# Shaping a nanobody interface against a Microbulbifer helix-turn-helix protein

The target is an HTH cro/C1-type domain-containing protein from Microbulbifer, or possibly one domain of it: MTQKRNNSVLDEAVRVLGSSAELARAIVVSPAFVSQMRSGAKAIPPKLCKKIELATQRVVTRARLRPDVFGPLDDQVSIEIQQAN

The starting binder is a nanobody (VHH) of 125 residues: QVQLVETGGGLVQAGGSLRLSCAASGRSISKFIMAWFRQAPGTEREFVALIFPRGITRYADSVKGRFVISRDNDKNMAYLQMNSLKSEDTAIYYCGASRIGLPGLIEDSKNVDYWGQGTQVTVSS

Predicted complex (target, then binder):
């Protein structure tokens, strides 16, 4: 039984990085916060979407994580913004 | 702290195949993203492929469908299977390794932590 909603994209990021603990470490949040985001109890903050995108080497993009905040053009812009930082 | 040594380069006819190997020592690669880059004369070093510790991959568009990156964490090895080789694939191929969570995309070569010495691949027409 698969999780419904936006959590499936976050679950993909967990699989890419190997575990929830690895994701938490990579984006510098508690494992509990990762669990809350995966369950849907907490929204994924837009700033963390950028960190998740970078940590997964764009396997999981910010537009996939939060389509209500980012669109397809943000995938192109996010590459430029990340490299400028 | 991590040493990388590439082998398997050589001369091959267009349409042929080669398999590159990258032997790592010093530390286990089980926590590293492994990557291959290449550099032809007169060009910048370009990203070819990467592979996460658990096997998720990304490829440059120019090699997608022809090249296959793989890894064997128990043997501390990464590999690049190159099929349907073309003359534009001629280059020095470099193995690279980076830890997960670094603040940069490793397709920008400045973000790669460790490099091998490179191995020459020459594709003749």
């Amino acid at each position: 039984m698969t999780q419904k909603r936006n959590n499936s994209v976050l679950d993909e990021a967990v699989r890419v990085l190997g575990s929830s603990a690895e994701l938490a470490r990579a984006i510098v949040v508690s494992p509990a916060f990762v669990s809350q985001m995966r369950s849907g109890a907490k929204a994924i903050p837009p700033k963390l979407c950028k960190k998740i995108e970078l940590a997964t080497q764009r396997v999981v993009t910010r537009a996939r994580l939060r389509p209500d905040v980012f669109g397809p053009l943000d995938d192109q812009v996010s590459i430029e913004i990340q490299q400028a930082n | 702290q991590v040493q990388l040594v590439e082998t398997g380069g050589g001369l091959v006819q267009a349409g042929g195949s080669l398999r590159l190997s990258c032997a790592a020592s010093g530390r286990s690669i089980s926590k590293f993203i492994m990557a291959w880059f290449r550099q032809a004369p007169g060009t910048e070093r370009e990203f070819v492929a990467l592979i996460f510790p658990r096997g998720i991959t990304r490829y440059a568009d120019s090699v997608k469908g022809r090249f296959v990156i793989s890894r064997d964490n128990d043997k501390n090895m990464a590999y690049l299977q190159m099929n349907s080789l073309k003359s534009e694939d001629t280059a020095i191929y470099y193995c690279g390794a980076s830890r997960i969570g670094l603040p940069g995309l490793i397709e920008d070569s400045k973000n790669v932590d460790y490099w091998g010495q490179g191995t020459q691949v020459t594709v003749s027409s």

The site on the target comprises the helical residues R15, V16, L17, E22, R25, A26, K51, L54, A55 and T56, together with the loop residues G18, Q57, R58 and V59. Numbering runs sequentially along each chain and follows no antibody scheme. Both chains start with an arginine at position 58.

In the starting complex, the binder's CDR2 residues F52, R54 and I56 lie against target V16 to G18, T56, Q57 and V59. Target Q57 also touches binder I33, L50, L105 and I106, and forms hydrogen bonds with the CDR3 backbone at G104 and I106. Binder R58 bonds to the backbone of that same glutamine, while binder E107 makes a salt bridge with target R58.

All structures and changes in binding described here are computed, and none has been confirmed by measurement. Each trial makes one or more replacements in the baseline, the best design up to that point.

## CDR2 and CDR3 around the target loop

Trial 1. The I56E replacement is predicted to be neutral with respect to affinity. The glutamate rests against target V16 and V59 as the isoleucine does, presumably through its methylene groups. Its charge comes close to the like charge of target E12, and binder F52 loses contact with target L17, with no evident net cost. The starting design remains the baseline.

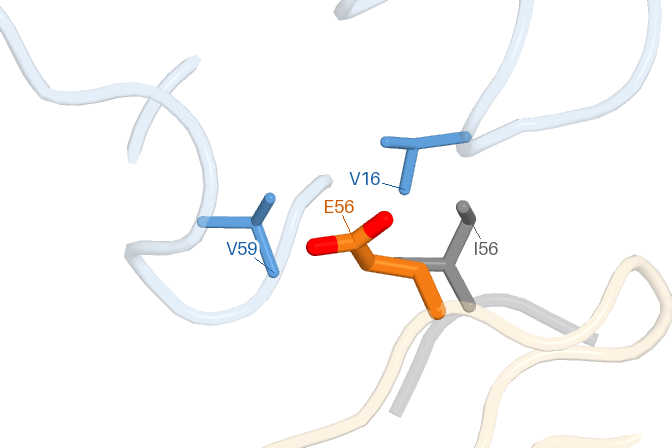
I56E beside target V16 and V59, with the old side chain in gray, the new one in orange and target residues in blue. Throughout, dashed lines are the polar contacts of just the one model drawn; a bond that most other predictions lack is treated as absent in the text.

Trial 2. If the binder undergoes I33V/L102F/I106T, its complex is expected to form less readily. The shorter V33 no longer reaches target Q57, and T106 keeps its backbone bond to that glutamine but trades packing for another hydrogen bond. F102, like the leucine, only grazes the target, and contact with target L17 passes from binder F52 to I100. Thinner nonpolar cover around Q57 may explain the loss. The baseline is unchanged.

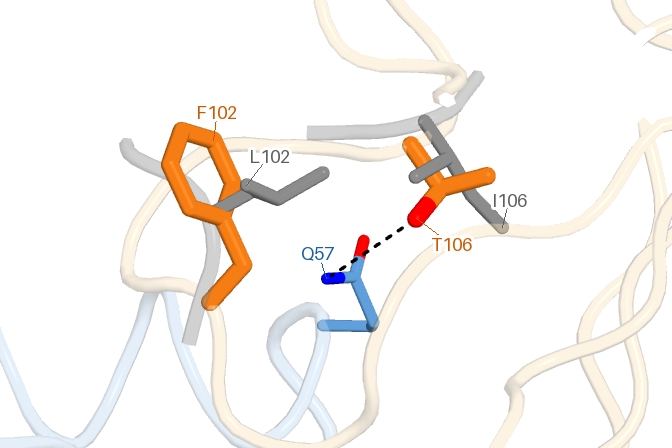
I106T and L102F, shown with target Q57.

Trial 3. The predicted effect of R54Y/L105E/I106S on binding is strongly detrimental. In the baseline, binder R54 lies against target G18, L105 against target L54, Q57 and R58, and I106 against Q57. The variant cannot be placed reliably on the target, so its contacts are unknown. Making two neighboring hydrophobic residues polar is a plausible cause, although R54Y may contribute. None of the three is kept.

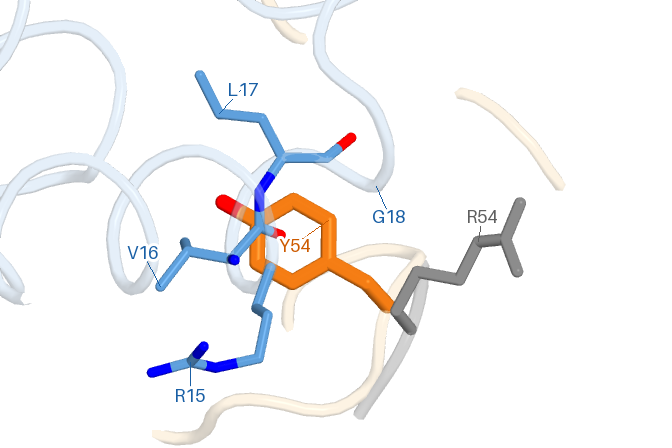
R54Y laid onto the earlier design's pose, near target R15, V16, L17 and G18.

Trial 4. Should the binder carry P103V, its affinity is predicted to rise. The proline only brushes target L54, and the valine makes no steady contact at all, but the adjacent binder L102 now packs against target K51. Proline restricts backbone geometry, so its removal may let CDR3 settle into a better position. P103V enters the baseline.

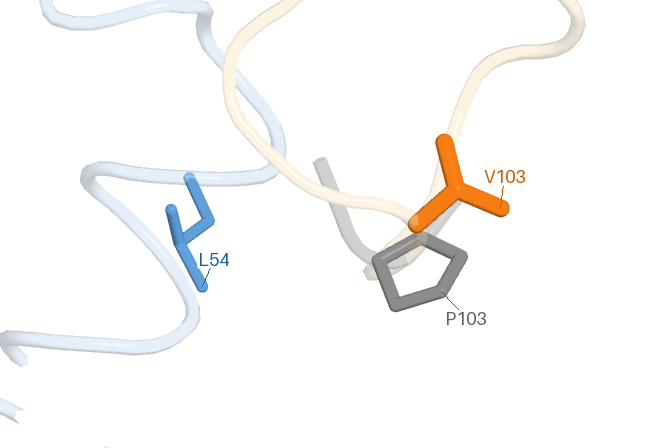
P103V, shown with target L54.

Trial 5. The expected effect of R58Q/L105M/I106H is that binding gets much weaker. All three original residues engage target Q57, and binder R58 also lies along target R58 and V59. No dependable pose emerges for the variant. Disturbing both the CDR2 and CDR3 sides of this loop may be too much at once, but the individual effects cannot be separated. The baseline stands.

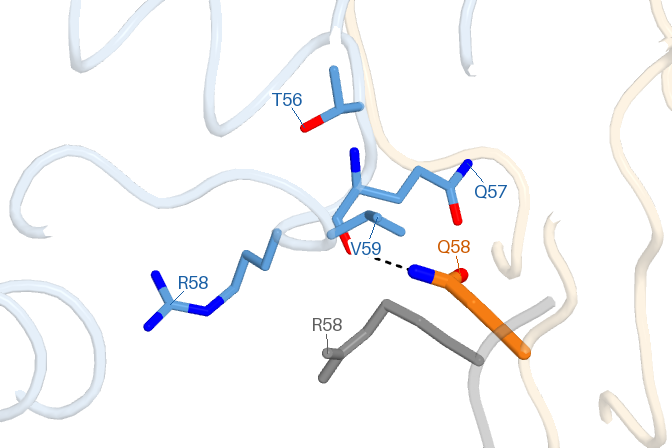
Binder R58Q, shown with target T56, Q57, R58 and V59.

Trial 6. The R58E/G104F/E107Q variant is predicted to associate with the target far less readily than the baseline. Binder R58 and G104 both hydrogen-bond to target Q57 in the baseline, whereas E107 by now has no steady partner. The variant's placement is uncertain. Glutamate might seem a good match for the nearby target R58, yet it cannot donate a hydrogen bond to a backbone carbonyl as arginine can, which may be part of the cost. The replacements are discarded.

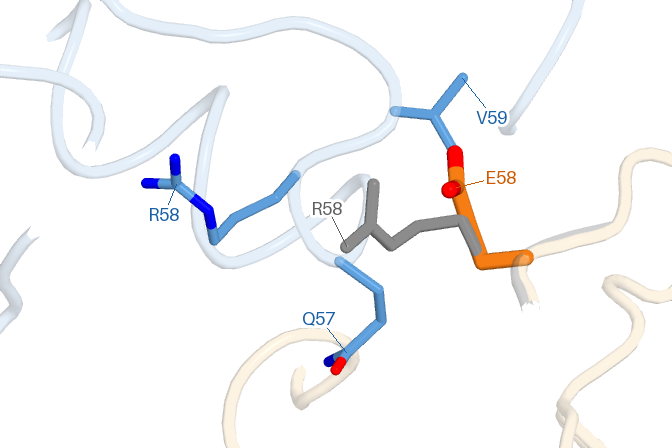
Binder R58E laid onto the earlier design's pose, beside target Q57, R58 and V59.

## CDR3 along the target helices, and the neighboring loops

Trial 7. The I33V/I100R/G101S replacements sharply reduce predicted affinity. Where I100 makes only glancing contacts, R100 gains a hydrogen bond to the backbone of target L17 and a salt bridge with target E22. Meanwhile, V33 loses target Q57, and S101 gives up the glycine's faint contacts with target A26, L54 and A55. New polar bonds must repay the cost of displacing water, and here they apparently fail to offset the other changes. The baseline is retained.

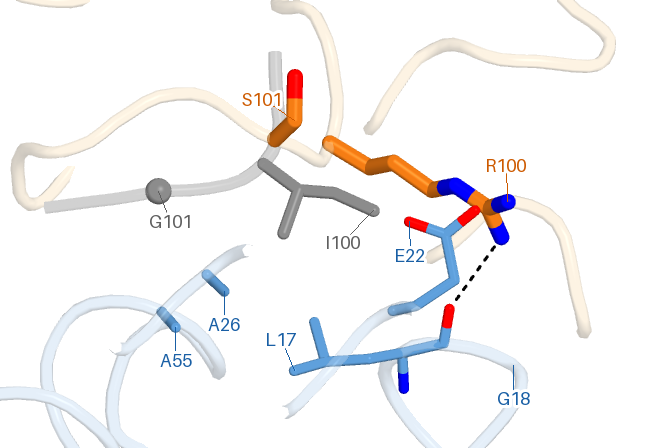
I100R and G101S among target L17, G18, E22, A26 and A55.

Trial 8. With I33V/R58P/L102P, the complex is expected to form far less readily. V33 again loses target Q57. P58 lacks the arginine's bond to the Q57 backbone and only skims target V59, while P102 keeps the leucine's contact with target K51 but not with I27. Each position thus gives something up, and two new prolines may also strain the binder backbone. Nothing is carried forward.

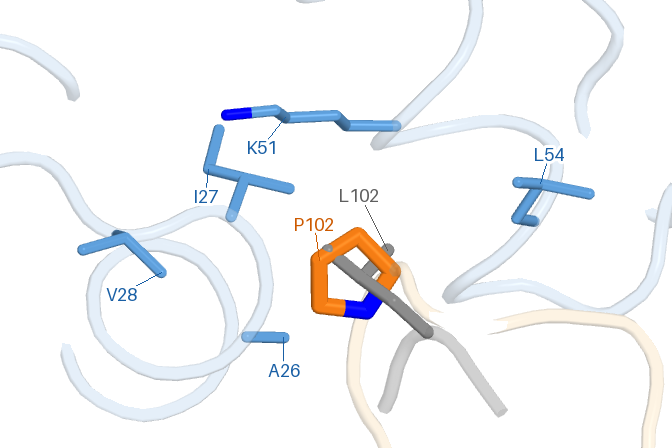
L102P, shown with target A26, I27, V28, K51 and L54.

Trial 9. The computed effect of R58K/L102R on binding is detrimental. Binder K58 preserves the bond to the target Q57 backbone and the contact with target V59, but no longer lies against target R58. R102 loses the leucine's packing against target I27 and K51, possibly because a positive side chain is poorly suited to the neighborhood of a lysine. Either replacement could account for the decline, and neither is kept.

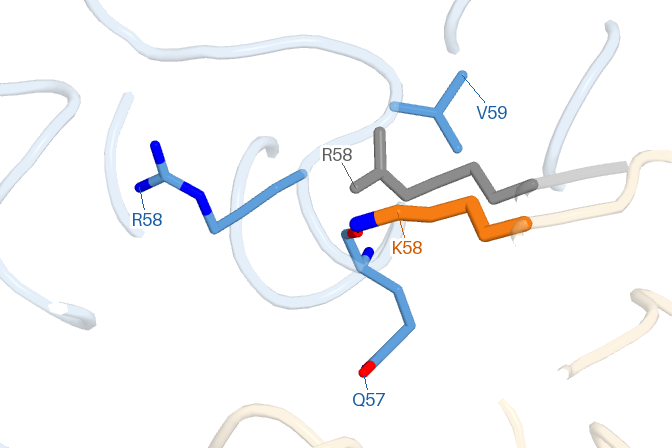
Binder R58K beside target Q57, R58 and V59.

Trial 10. Should the binder carry L102W/L105E, its modelled affinity falls steeply. W102 retains the contacts with target I27 and K51. E105 still touches target L54 and R58 and even forms a salt bridge with the latter, but it loses target Q57, and the two chains' R58 residues no longer pack together. This suggests that nonpolar cover at binder position 105 is worth more than a charge pair, though the bulky tryptophan may share the blame. The baseline does not change.

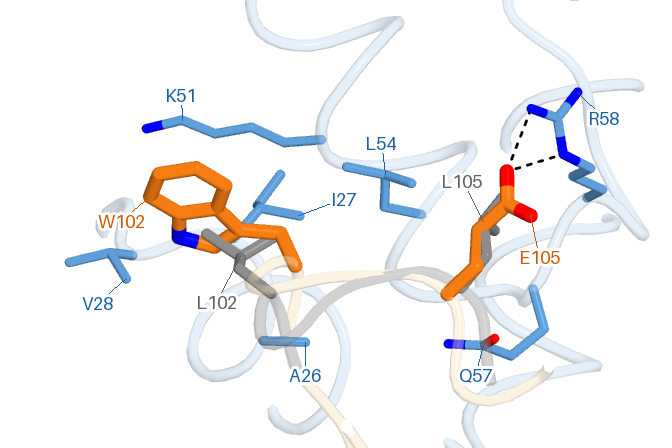
L105E and L102W, shown with target A26, I27, V28, K51, L54, Q57 and R58.

Trial 11. The predicted effect of I33Y/L102H is that binding gets weaker. Y33 keeps contact with target Q57 and adds a hydrogen bond to the backbone of target A55, while H102 leaves target I27 and K51. The whole pose shifts. Binder R99 pairs with target E22 while approaching the like charge of R25, and binder V103 meets target L54. However, binder F52 loses target L17, and binder I56 and R58 both lose target V59. The local gains seem to come at the expense of CDR2, and the baseline stays.

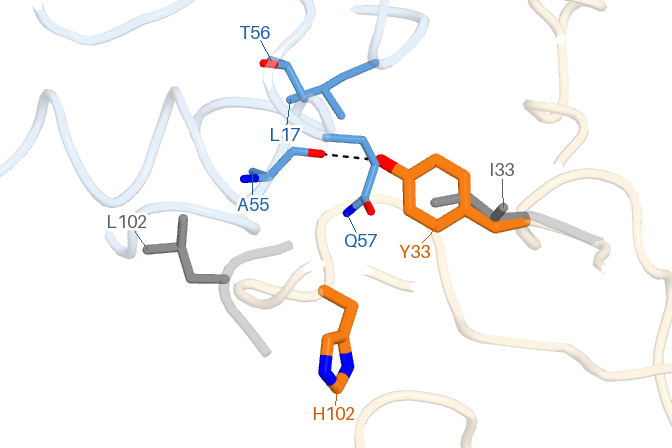
L102H and I33Y with target L17, A55, T56 and Q57, the old binder laid onto the new pose.

Trial 12. The L105R variant is predicted to associate less readily than the baseline. Leucine spans target L54, Q57 and R58, whereas arginine keeps only R58 and brings a like charge up against it. Binder E107 regains its salt bridge with that residue, but binder I33 loses target Q57. This single replacement isolates a preference for leucine over arginine at position 105, probably reflecting both packing and charge. L105 is retained.

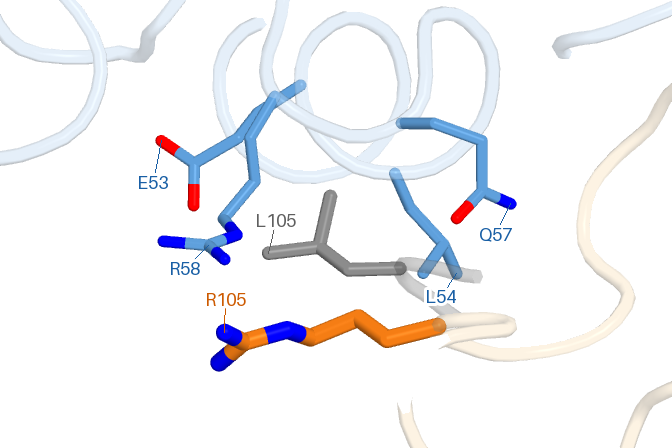
L105R beside target E53, L54, Q57 and R58.

Trial 13. The I100V/L102Y replacements enhance predicted affinity. V100 packs against target L17, which the isoleucine only brushes, as binder F52 gives up that contact. Y102 exchanges target I27 and K51 for light contacts with target L54, A55 and Q57, and binder V103 takes over at K51. Binder R99 gains a salt bridge with target E22, although it also nears target R25. The benefit may lie in a reseating of CDR3 and cannot be assigned to either replacement alone. Both join P103V in the baseline.

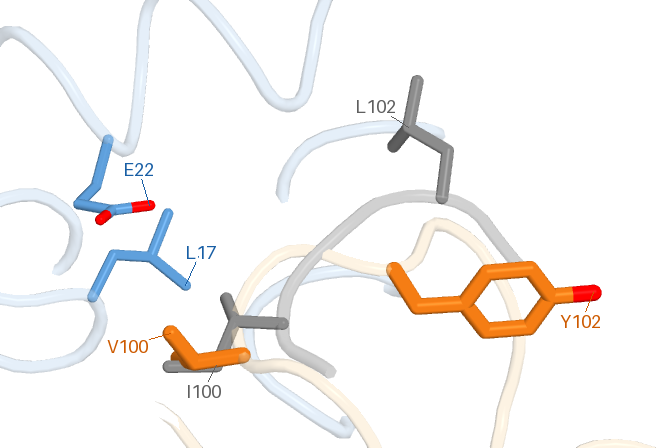
L102Y and I100V with target L17 and E22, the old binder laid onto the new pose.

## The residues enclosing target Q57 and the flanking patches

Trial 14. If the binder undergoes L50I/V100T/G104F, its complex is predicted to form much less readily. I50 keeps its contact with target Q57, and F104 keeps the backbone bond to it. T100, similar to valine in shape but polar, loses target L17. Binder K31 and R99 also lose their salt bridges with target E22, and binder I33 parts from Q57. A loosened hold on the target's L17 and E22 region is one reasonable reading. The variant is set aside.

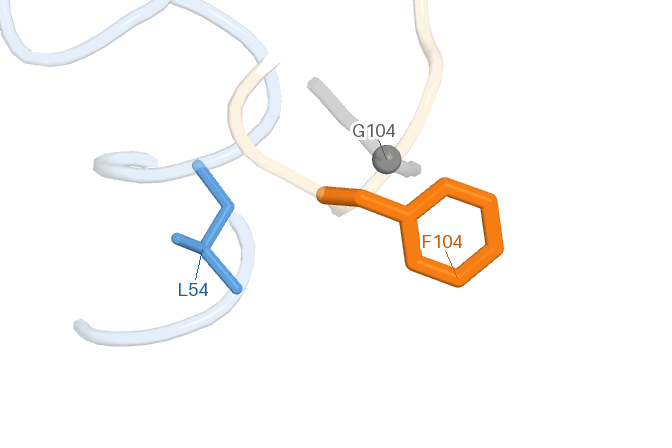
G104F, shown with target L54.

Trial 15. The predicted effect of Y102I/V103P on binding is neutral. I102 makes the same light contacts as the tyrosine. Restoring proline reduces the valine's packing against target K51 and L54 to a faint touch on L54. Given trial 4, a loss might be expected, and the contacts do not explain its absence. The baseline keeps Y102 and V103.

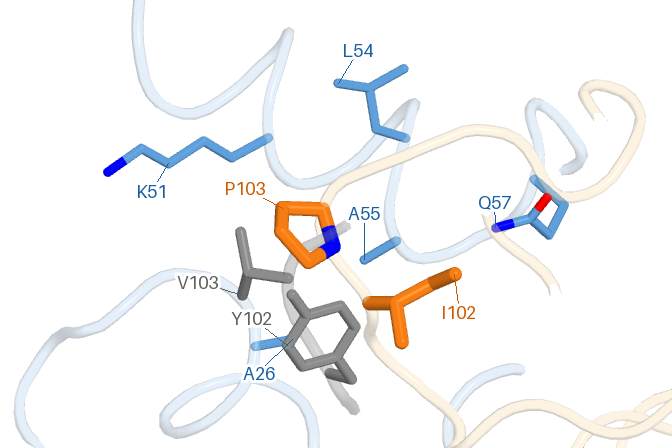
V103P and Y102I, shown with target A26, K51, L54, A55 and Q57.

Trial 16. Should the binder carry I56T/Y102I/G104K, its affinity is expected to rise. T56 still rests against target V16 and V59, I102 still grazes target L54, A55 and Q57, and K104 preserves the backbone bond to Q57. These unchanged contacts do not reveal the source of the gain. They do show that position 104 can make its bond without being glycine. All three replacements enter the baseline.

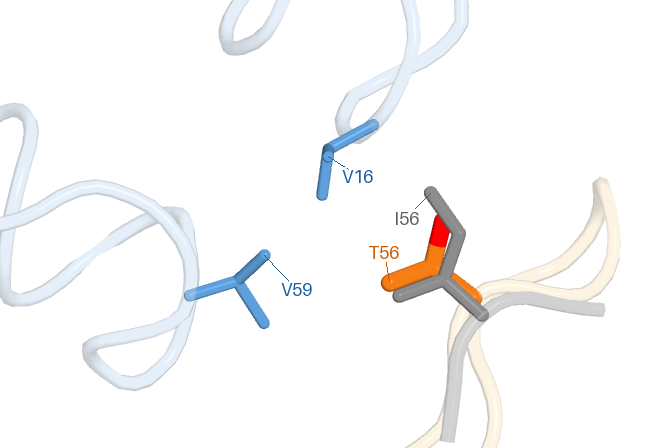
I56T beside target V16 and V59.

Trial 17. The computed effect of L50I/R58E is that binding gets much weaker. In the baseline, binder L50 touches target Q57, while binder R58 bonds to its backbone and lies against target R58 and V59. As with the earlier R58E variant, no reliable pose is found. Loss of the arginine's hydrogen bond and reach is a likely factor, but L50I has not been tested alone either. Both are rejected.

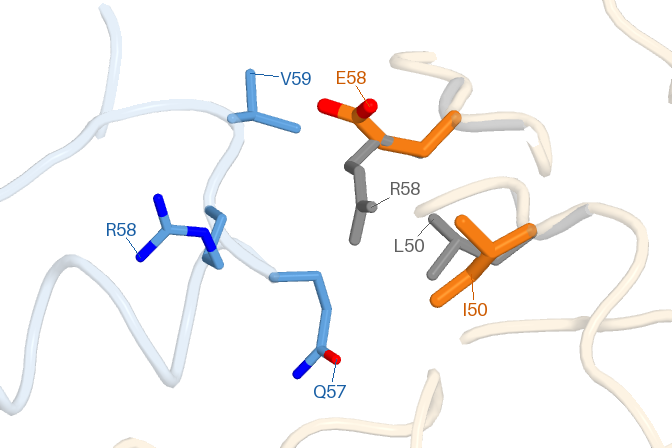
Binder R58E and L50I laid onto the earlier design's pose, with target Q57, R58 and V59.

Trial 18. The L50T/T56G replacements greatly reduce predicted affinity. The smaller T50 no longer holds target Q57, and G56 has no side chain to set against target V16 and V59. CDR2 loses packing in two places, which probably accounts for the result, although their shares are unknown. The baseline is unchanged.

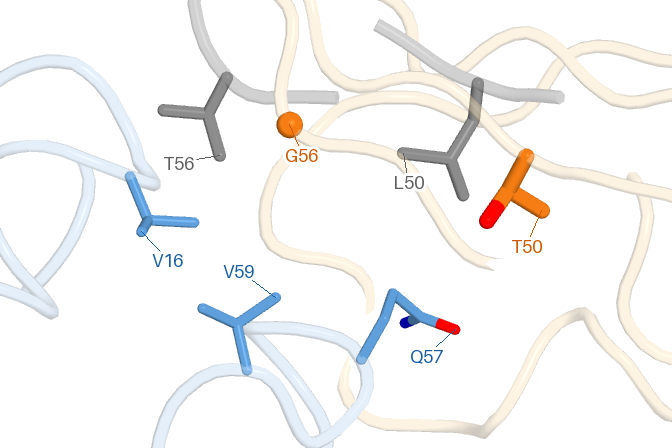
Binder T56G and L50T, shown with target V16, Q57 and V59.

Trial 19. With V100I/I106P, the complex is expected to form far less readily. In the baseline, V100 contacts target L17, and I106 both packs against target Q57 and bonds to it through the backbone. The variant has no trustworthy pose. Earlier baselines accommodate I100, so suspicion falls on the proline, which lacks a backbone amide hydrogen and constrains the loop. Neither replacement is adopted.

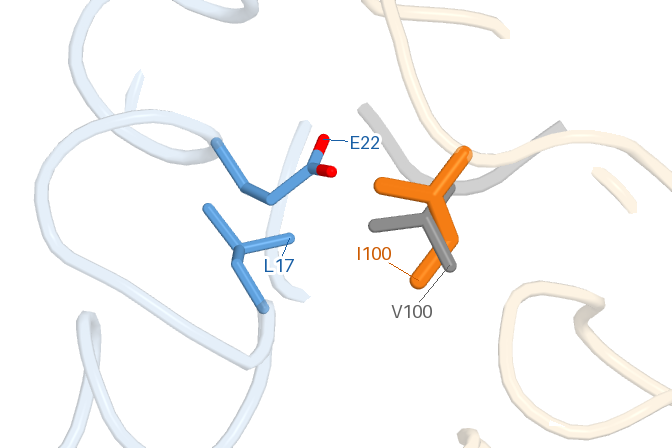
V100I, shown with target L17 and E22.

## The interface as a whole

The best design is the baseline established in trial 16. It differs from the start by I56T/I100V/L102I/P103V/G104K, is predicted to bind far better, and has a confidently modelled interface.

Its sequence is: QVQLVETGGGLVQAGGSLRLSCAASGRSISKFIMAWFRQAPGTEREFVALIFPRGTTRYADSVKGRFVISRDNDKNMAYLQMNSLKSEDTAIYYCGASRVGIVKLIEDSKNVDYWGQGTQVTVSS

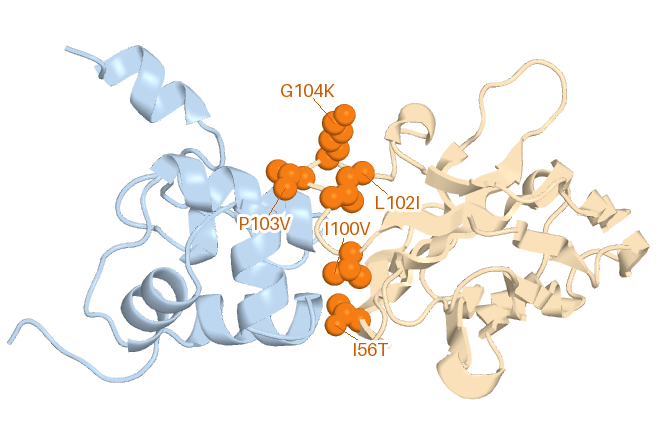
The whole final complex, with the target in pale blue, the binder in pale orange and the side chains that differ from the start as orange spheres.

The predictions favor a binder that encloses target Q57 with nonpolar side chains while meeting its polar groups with hydrogen bonds. Binder L50, F52, L105 and I106 supply the enclosure, and the backbone at positions 104 and 106 supplies bonds. Binder position 58 appears to need a long hydrogen-bond donor that reaches the Q57 backbone, and arginine serves despite the nearby target R58. Binder I33 is also best left alone: it is not among the final steady contacts, but every variant that changes it fares worse, always in company with other replacements.

On the flanks, the favored design sets valine at binder position 100 against target L17, valine at 103 against target K51 and L54, and threonine at 56 against target V16 and V59. Binder K31 pairs with target E22, and binder R54 bonds to the backbone of target G18. There is some latitude here, since binder position 56 also accepts isoleucine or glutamate, 102 accepts leucine, tyrosine or isoleucine, and 104 accepts glycine or lysine.

The predictions argue against charge at binder position 105, polar residues or proline at 106, polar or charged residues at 100, replacing the arginine at 58, and trimming 50 and 56 together. Most of these cautions rest on combined replacements, so they are inferences. Across the trials, a new salt bridge or hydrogen bond does not rescue predicted binding when packing around target Q57 is lost.